# Antibody Fv design against FMN-dependent NADPH-azoreductase

Target, FMN-dependent NADPH-azoreductase: MKNVLFIYGSLREQSSSKALTLALADRLGDQCIVTIAQIGDLPHFNSDIERNGAVTTFVDQIAAADGIVIVTPEYNYSVPGPLKNAIDWASRPALNSVFKGKPVFVISVSAGALGGVRAQAHLKYILNGMLAQVYPAPEIVVAHSIAAVEDGIFANVATLDFAAENLSGFFDVLDAREAAPE

Starting Fv, with heavy (HC) and light (LC) chains each numbered sequentially: VH: EVQLVESGGGLVKPGGSLRLSCAASGFDIEFHWLHWVRQTPEKRLEWVATIRLAGGNTYFPDSVKGRFTISRDNAKNSLYLQMNSLRAEDTAVYYCARNGEQVGPSRVYGNLVWGQGTTVTVSS VL: DIVMTQTPLSLSVTPGQPASISCKSSQRVVHKNGKDVLNWYLQKPGQSPQLLIYYASNRFSGVPDRFSGSGSGTDFTLKISRVEAEDVGVYYCMQRLNSLFTFGGGTKVEIK

A model of the two together, with the target as the first chain:
């Protein structure tokens, strides 16, 4: 059974990315062990300051994960500031961070018609630069994501089915890596 | 420190109702699967309810399905078990429990964090 | 529901002697990753259950190596190579293949 870390990119209590993350974790929790990262308590990245407990926990979660799922909203054509900040803390040392060689699956959400494709593209660029293994799958973008959320619960079953099916393929790859010699 | 403290047990007649509470500290219940497990006077362990992260994702064995409901209040960091139509065979110590990992069948399956238990007695 | 049957119901063991507990499930408890999702617990007097063995044969952290689990599919065994006084309590097997927990009936272990 693989350890999978879910990271969502919004601090809002009733965010589409949070709601989708919780729904996917429940849907896929019979296939893997899920941990859900908390990025809201991370201080602004500053190389002059020591890691606090929240930073240490977040970095350790990435290190321990067999694979990572990132559900990002799109803010101003890109990844949200809190998500980029979390990545900045965990991207050290350069080219040899806990992201190196890490399998990562990316999902984006937005209230608009494009479903956060630009944030997804930016995030994949960032992850590739850190030598993560971005999983090649059909782009999973969730357009009009506010309409999919009712009282903080992601209620669009067709979207959940599609995302869960593609994530099952990602998990099969993670399982194959464990079973392979070496 | 992670702790779970149950309350609300007591003596109730058959057909009656009782609501158990579980106060959690040291973690946010919002991000964990949570359970109720009971231990009968004969020392048998029986799972009685699970609540997952998203609302409405609740699970029960046939022995209590339709009679028990499970809920949480994330703001109060508390888990509840509403027990209706109680029977003598529902007499047990009721434990709340949390997954060791937040979600899923963990690598350490059943590395649960257990509460201290609250006693429910159903008798005439 | 999956039924878990434990035998024996009780054991009385001389200190230092071995003990063996059987657990049979009504159907296979194998996850699609090939692992048997079968755990063993010890509940000492006055305590909550504590995990001993997971995935049928893996010792949990801090569990003495005198405890071992074996078996696959539907038939599982917990062995204690040398029973000590602190091993007294009730032993349970449990499966959690999906969202449903099923425990065995328990085996009480006592010291003679």
């Amino acid at each position: 059974m693989k350890n999978v870390l879910f990271i969502y990119g919004s601090l809002r209590e009733q965010s589409s990315s949070k709601a989708l993350t919780l729904a996917l974790a429940d849907r896929l929790g019979d296939q893997c062990i899920v941990t859900i990262a908390q990025i809201g308590d991370l201080p602004h990245f500053n190389s002059d300051i020591e890691r606090n407990g929240a930073v240490t926990t977040f970095v350790d979660q990435i290190a321990a994960a067999d694979g990572i799922v990132i559900v990002t909203p799109e803010y101003n054509y890109s990844v949200p500031g809190p998500l980029k900040n979390a990545i900045d803390w965990a991207s050290r040392p350069a080219l040899n961070s806990v992201f190196k060689g890490k399998p990562v699956f990316v999902i984006s959400v937005s209230a608009g018609a494009l479903g956060g494709v630009r944030a997804q593209a930016h995030l994949k660029y960032i992850l590739n630069g850190m030598l993560a293994q971005v999983y090649p799958a059909p782009e999973i973008v969730v357009a009009h994501s506010i309409a999919a959320v009712e009282d903080g619960i992601f209620a669009n079953v067709a979207t959940l089915d599609f995302a869960a099916e593609n994530l099952s393929g990602f998990f099969d790859v993670l399982d194959a890596r464990e079973a392979a010699p070496e | 420190e992670v702790q779970l403290v149950e309350s609300g047990g007591g003596l109730v007649k058959p057909g009656g109702s009782l609501r158990l509470s579980c106060a959690a500290s040291g973690f946010d219940i919002e991000f964990h699967w949570l359970h109720w497990v009971r231990q009968t006077p004969e020392k048998r362990l029986e799972w009685v309810a699970t609540i997952r992260l998203a609302g409405g994702n609740t699970y029960f064995p046939d022995s209590v399905k339709g009679r028990f409901t499970i809920s949480r209040d994330n703001a109060k960091n508390s888990l509840y078990l509403q027990m209706n139509s109680l029977r003598a065979e529902d007499t047990a110590v009721y434990y709340c429990a949390r997954n060791g990992e937040q979600v899923g069948p963990s690598r350490v399956y059943g590395n649960l964090v257990w509460g201290q238990g609250t006693t429910v007695t159903v008798s005439s | 529901d999956i039924v878990m049957t434990q035998t024996p119901l009780s054991l009385s063991v001389t200190p230092g002697q071995p003990a063996s507990i059987s657990c049979k499930s009504s159907q296979r408890v194998v996850h699609k990753n090939g692992k048997d999702v079968l755990n063993w617990y010890l509940q000492k007097p006055g305590q909550s259950p504590q995990l001993l063995i997971y995935y049928a044969s893996n010792r949990f952290s801090g569990v003495p190596d005198r405890f071992s689990g074996s078996g696959s599919g539907t038939d599982f065994t917990l062995k204690i190579s040398r029973v000590e006084a602190e091993d007294v309590g009730v032993y349970y097997c449990m499966q959690r293949l999906n969202s449903l927990f099923t425990f065995g009936g328990g085996t009480k272990v006592e010291i003679k």

All structures and binding effects here are inferred by computation, not measured.

## CDR-L1, the target's N-terminus and the periphery

LC H31Y+N33D is superior by the score to the starting design and becomes the baseline. In CDR-L1, LC H31 rests against target M1 and hydrogen-bonds to the backbone of target D30. The longer tyrosine keeps M1, lies against target Q31, and hydrogen-bonds to the Q31 backbone and target D175. LC N33 only grazes M1, whereas aspartate accepts a hydrogen bond from its backbone, despite the like charge of D175 nearby. The pose also shifts, and neither mutation can be credited alone.

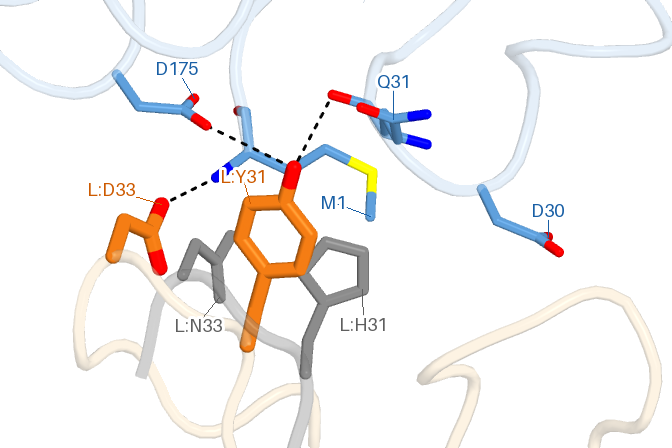
LC H31Y+N33D beside target M1, D30, Q31 and D175, with old side chains in gray, new ones in orange and target residues in blue. Here and below, any dashes link polar atoms that lie close in one sampled model; the discussion ignores those that don't recur across predictions.

HC V108L + LC Y31L is predicted to be severely damaging, and the baseline stands. HC L108 in CDR-H3 gains only a glancing contact with target I33. LC L31 still meets target M1 but loses Q31 and D175, and LC D33 loses its bond to M1. Leucine has no hydroxyl to hydrogen-bond with, which may account for part of the loss.

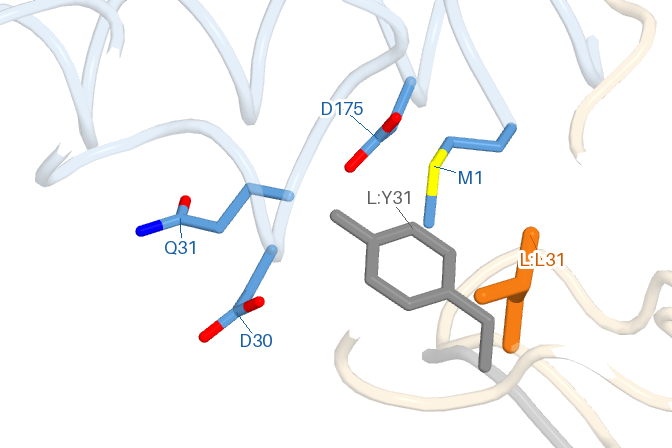
LC Y31L beside target M1, D30, Q31 and D175.

HC N111D + LC F60A is predicted to be tolerated, about level with the baseline, and is not carried forward. Neither position, in CDR-H3 and CDR-L2 respectively, makes lasting contact with the target before or after, which fits the neutral result.

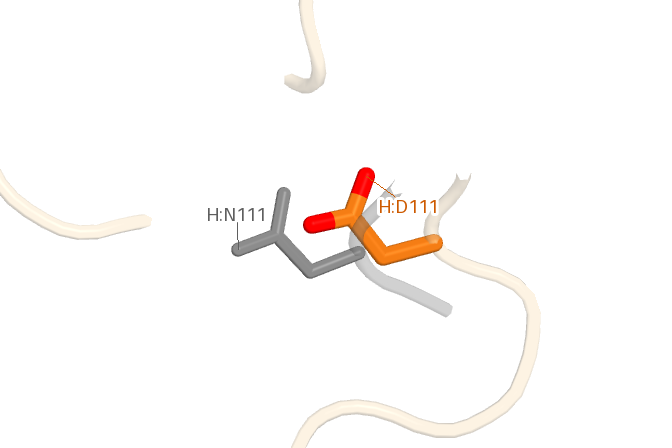
HC N111D, with no target residue near enough to draw.

LC Y31H+D33N+L100S is far inferior by the score and is dropped. With CDR-L1 back to its starting sequence, LC H31 contacts only target M1, and LC N33 lacks the aspartate's bond to the M1 backbone. LC position 100 in CDR-L3 stays off the target with either residue, so the reversions are the likelier cause, though an indirect effect of serine is possible.

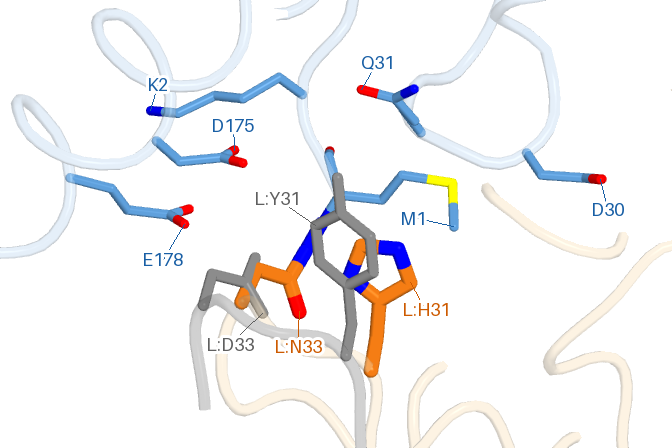
LC Y31H+D33N near target M1, D30, Q31 and D175.

## CDR-H3 and its neighboring loops

HC W33F+E101V+R107K is predicted to be advantageous and becomes the baseline. In CDR-H1, the smaller HC F33 keeps the tryptophan's contact with target G29 and adds the hydrophobic target V34. In CDR-H3, HC K107 lies against target A64 as arginine does, and adds a salt bridge to target D66. HC position 101 has no stable contact either way. Both ring fit and charge pairing may help, but their shares cannot be separated.

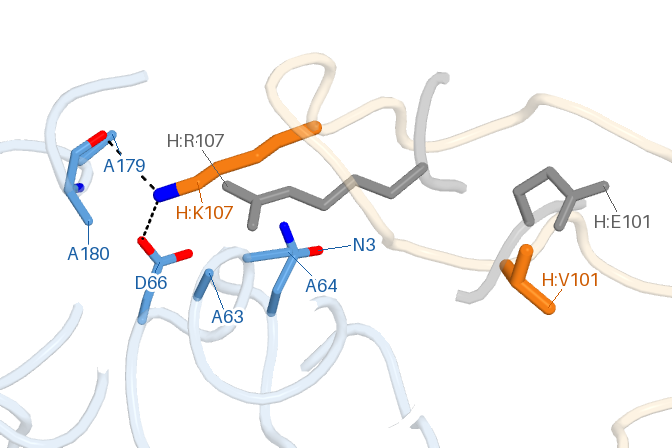
HC E101V+R107K near target N3, A64 and D66, with the old binder superimposed on the new pose.

HC K107R + LC Y31H+D33N is far inferior to this baseline by the score and is discarded. HC R107 loses the lysine's contacts with target A64 and D66. LC H31 bonds to the backbone of target D30 in place of Q31, and LC N33 sits against target D175 without bonding to M1. Arginine retains the positive charge, so charge alone does not seem to secure the salt bridge. Either loop could be responsible for the decline.

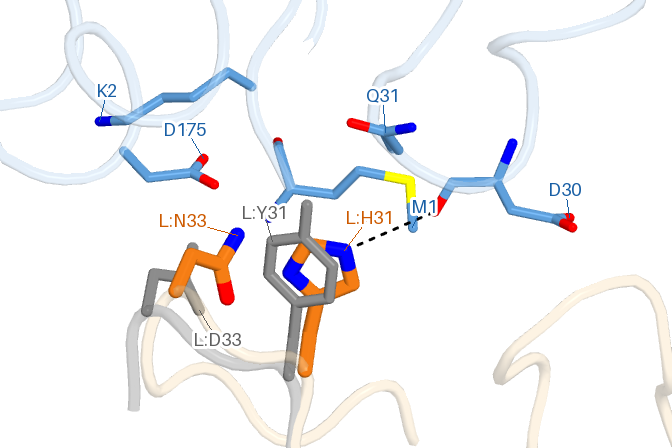
LC Y31H+D33N with target M1, K2, D30, Q31 and D175.

By the score, HC Q102P + LC V37L is superior, and this mutant becomes the baseline. HC Q102 leans on target N3 and I33, whereas proline only brushes target N3, T35 and A64. LC L37 just reaches target M1, where valine has no stable contact. These faint contacts do not explain the gain. Proline restricts the backbone and might steady CDR-H3, but that is conjecture.

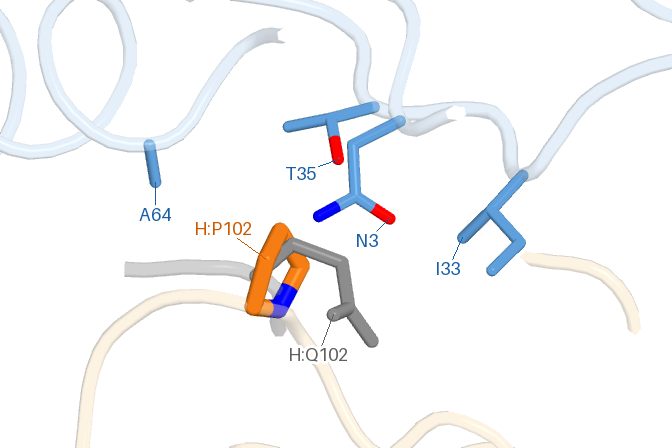
HC Q102P beside target N3, I33, T35 and A64.

## The acidic patch at target D26 and D30

HC R52K+P102A is predicted to be damaging and is not kept. In CDR-H2, lysine preserves the arginine's hydrogen bond to the target D26 backbone and its salt bridge to target D30, but loses target G29. Neighboring HC L53 also stops nestling against target A25 and D26, while HC A102 settles against target N3. The broad, flat end of arginine may fit this patch better, although removing the proline could also matter.

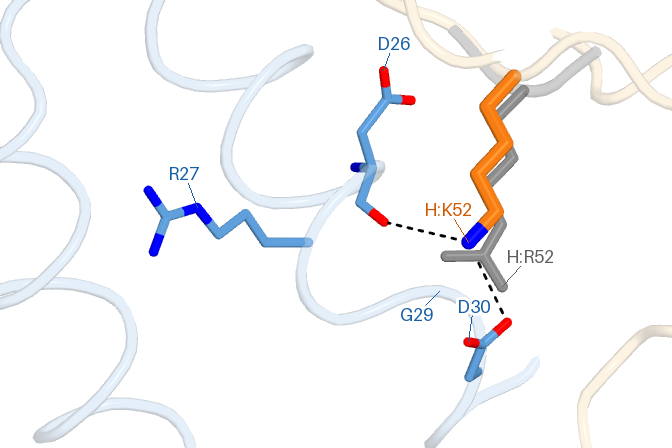
HC R52K beside target D26, R27, G29 and D30.

HC R52K + LC N98K+S99F is inferior by the score, leaving the baseline unchanged. Here HC K52 keeps target D26 but loses both G29 and the D30 salt bridge. In CDR-L3, LC S99 hydrogen-bonds to target D30 and the G29 backbone, and LC N98 skims D30; neither replacement holds a contact. Stripping the acidic D30 of polar partners is a plausible cost.

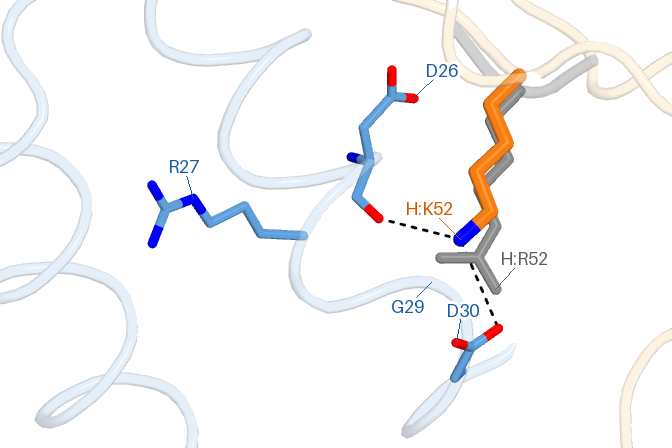
HC R52K with target D26, R27, G29 and D30.

## Around target M1 and Q31

LC Y31H+Y55F is predicted to be damaging and is set aside. In the baseline, LC Y31 touches target M1, Q31 and D175 and bonds to the Q31 backbone; histidine retains only M1. In CDR-L2, LC F55 lies against M1 but cannot make the tyrosine's bond to its backbone. Each mutation removes a hydroxyl, suggesting that ring contact alone serves this region less well.

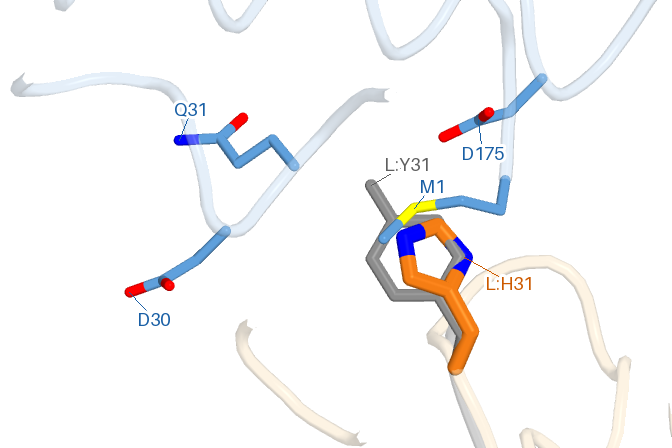
LC Y31H beside target M1, D30, Q31 and D175.

HC G55K + LC Y31R+Y55F is inferior by a wide margin in the score and is rejected. LC R31 scarcely reaches target M1, and LC F55 loses contact altogether. The arginine forms no salt bridge despite the nearby target aspartates. In CDR-H2, HC K55 meets target I153 but gives up the glycine's backbone bond to target D26, which HC A54 now makes. The weakened LC contacts probably contribute.

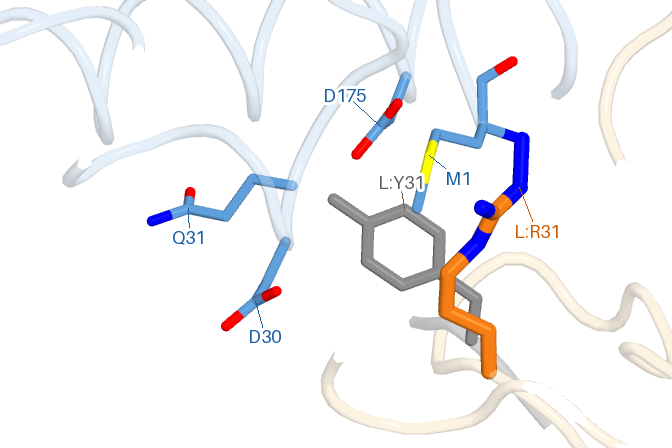
LC Y31R beside target M1, D30, Q31 and D175.

HC F33W + LC Y31H is predicted to be strongly damaging, so the baseline stays. This time LC H31 keeps target M1 and Q31, including the backbone bond, and loses only D175. HC W33 loses target V34, while HC R52, L53 and N57 lose close packing with target G29, A25 and D26, respectively. With CDR-L1 contacts largely intact, the bulkier tryptophan may share the blame by unsettling CDR-H2.

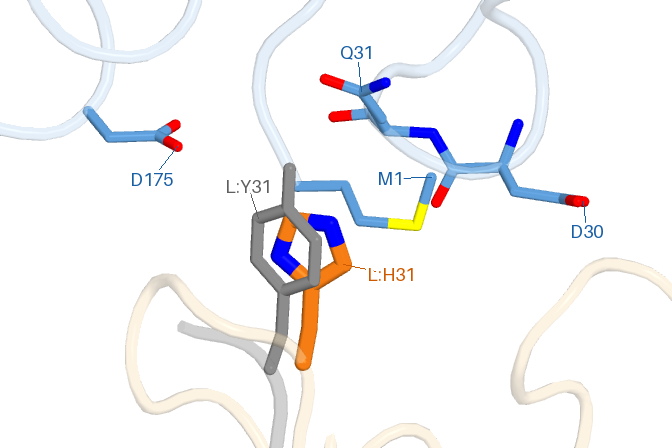
LC Y31H with target M1, D30, Q31 and D175.

## CDR-H1 and CDR-H2 along the target helix

HC A54N+G55P is predicted to be tolerated, with essentially no change, and is not adopted. HC A54 touches target L22, and HC G55 bonds through its backbone to target D26. Proline has no backbone NH to donate and only grazes target I153, but HC N54 takes over the D26 bond while giving up L22. The loop appears able to supply this bond from either position.

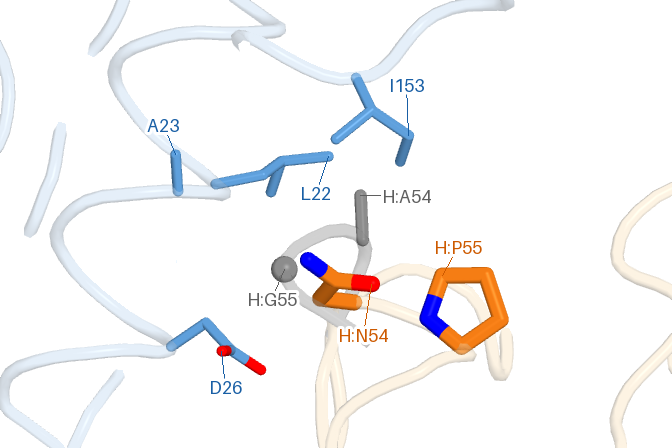
HC A54N+G55P beside target L22, A23, D26 and I153.

HC F31W+F33Q is far inferior by the score and is dropped. HC W31 keeps the phenylalanine's contacts with target Y8, K18, L22, I36 and Q38, and adds a hydrogen bond to Q38. HC Q33, however, loses target G29 and V34, and HC L53 loses its hold on target D26. A flexible polar side chain likely substitutes poorly for the HC F33 ring, though a cost from the larger HC W31 cannot be excluded.

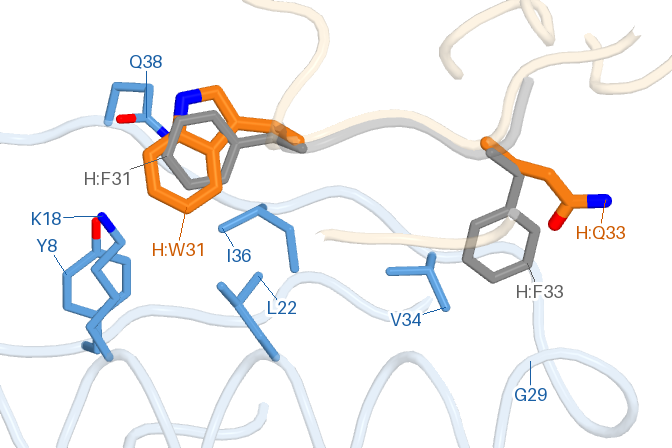
HC F31W+F33Q among target Y8, K18, L22, G29, V34, I36 and Q38.

HC G55Y + LC Y31L is predicted to be damaging and is not retained. HC Y55 rests on target I153, and the backbone bond to target D26 passes to HC A54. LC L31 keeps only target M1, and LC D33 loses its bond to that residue. Since a similar handover of the D26 bond is tolerated in HC A54N+G55P, the LC mutation is the likelier cause.

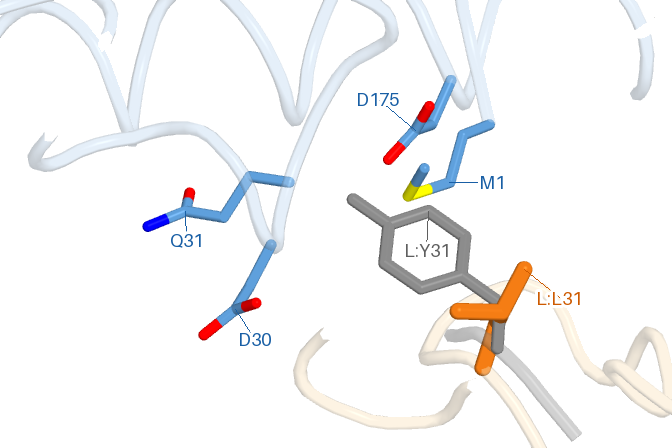
LC Y31L with target M1, D30, Q31 and D175.

By the score, HC L53Y + LC K32R is far inferior, and the baseline is retained. HC Y53 keeps the leucine's contacts with target L22, A25, D26 and I36 and adds V34, which HC F33 loses. LC R32 keeps the lysine's salt bridge to target D172, adding another to D175 and a hydrogen bond to Q31. The contacts do not explain so large a drop, although the tyrosine may crowd HC F33.

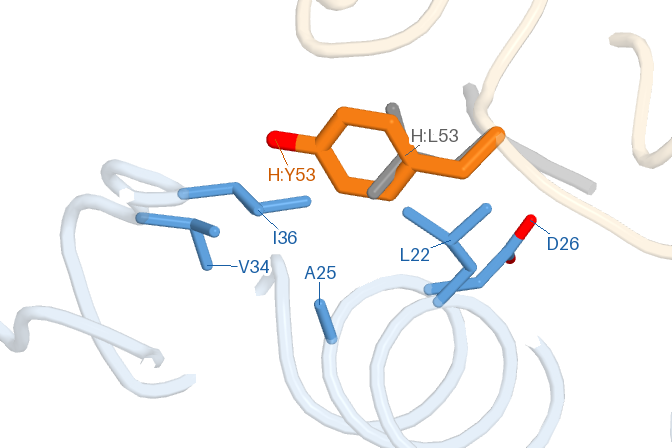
HC L53Y beside target L22, A25, D26, V34 and I36.

## The whole interface

The best design carries HC W33F+E101V+Q102P+R107K and LC H31Y+N33D+V37L. It is far superior to the start by the score, and its interface is predicted with confidence.

Its sequence: VH: EVQLVESGGGLVKPGGSLRLSCAASGFDIEFHFLHWVRQTPEKRLEWVATIRLAGGNTYFPDSVKGRFTISRDNAKNSLYLQMNSLRAEDTAVYYCARNGVPVGPSKVYGNLVWGQGTTVTVSS VL: DIVMTQTPLSLSVTPGQPASISCKSSQRVVYKDGKDLLNWYLQKPGQSPQLLIYYASNRFSGVPDRFSGSGSGTDFTLKISRVEAEDVGVYYCMQRLNSLFTFGGGTKVEIK

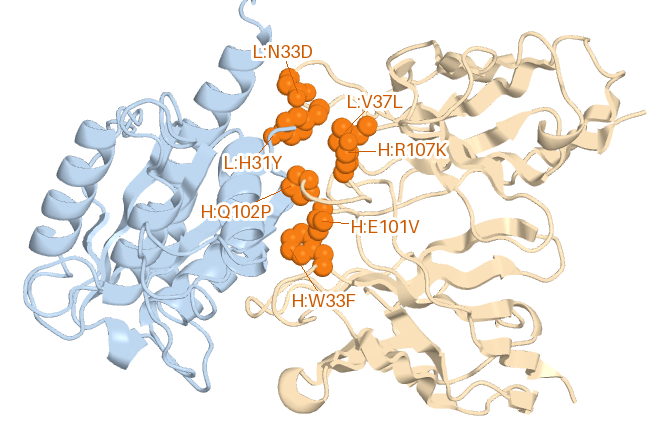
The final complex, with the target in pale blue, the binder in pale orange and side chains that differ from the start as orange spheres.

The predictions favor a hydrophobic HC patch over the target's helix and adjoining strand: aromatic HC F31 against target L22 and I36, a compact ring at HC F33 against target G29 and V34, and aliphatic HC L53 against target L22, A25 and I36. Beside it, target D26 and D30 take polar partners from HC R52, HC N57, the CDR-H2 backbone and the small hydroxyl side chain of LC S99.

Around target M1 and Q31, the favored side chains hydrogen-bond to the target backbone: LC Y31, D33 and Y55. Every mutant that replaces LC Y31 is inferior, whether with histidine, leucine or arginine. LC K32 supplies a positive charge for target D172. In CDR-H3, HC V103 and Y109 add packing, while HC P102 and K107 belong to favored combinations without being main contacts in the final model.

The predictions disfavor combinations that put tryptophan or glutamine at HC 33, lysine at HC 52, tyrosine at HC 53, or phenylalanine at LC 55 or LC 99, even when some add contacts. Because every mutant combines mutations, each preference for a single residue remains an inference.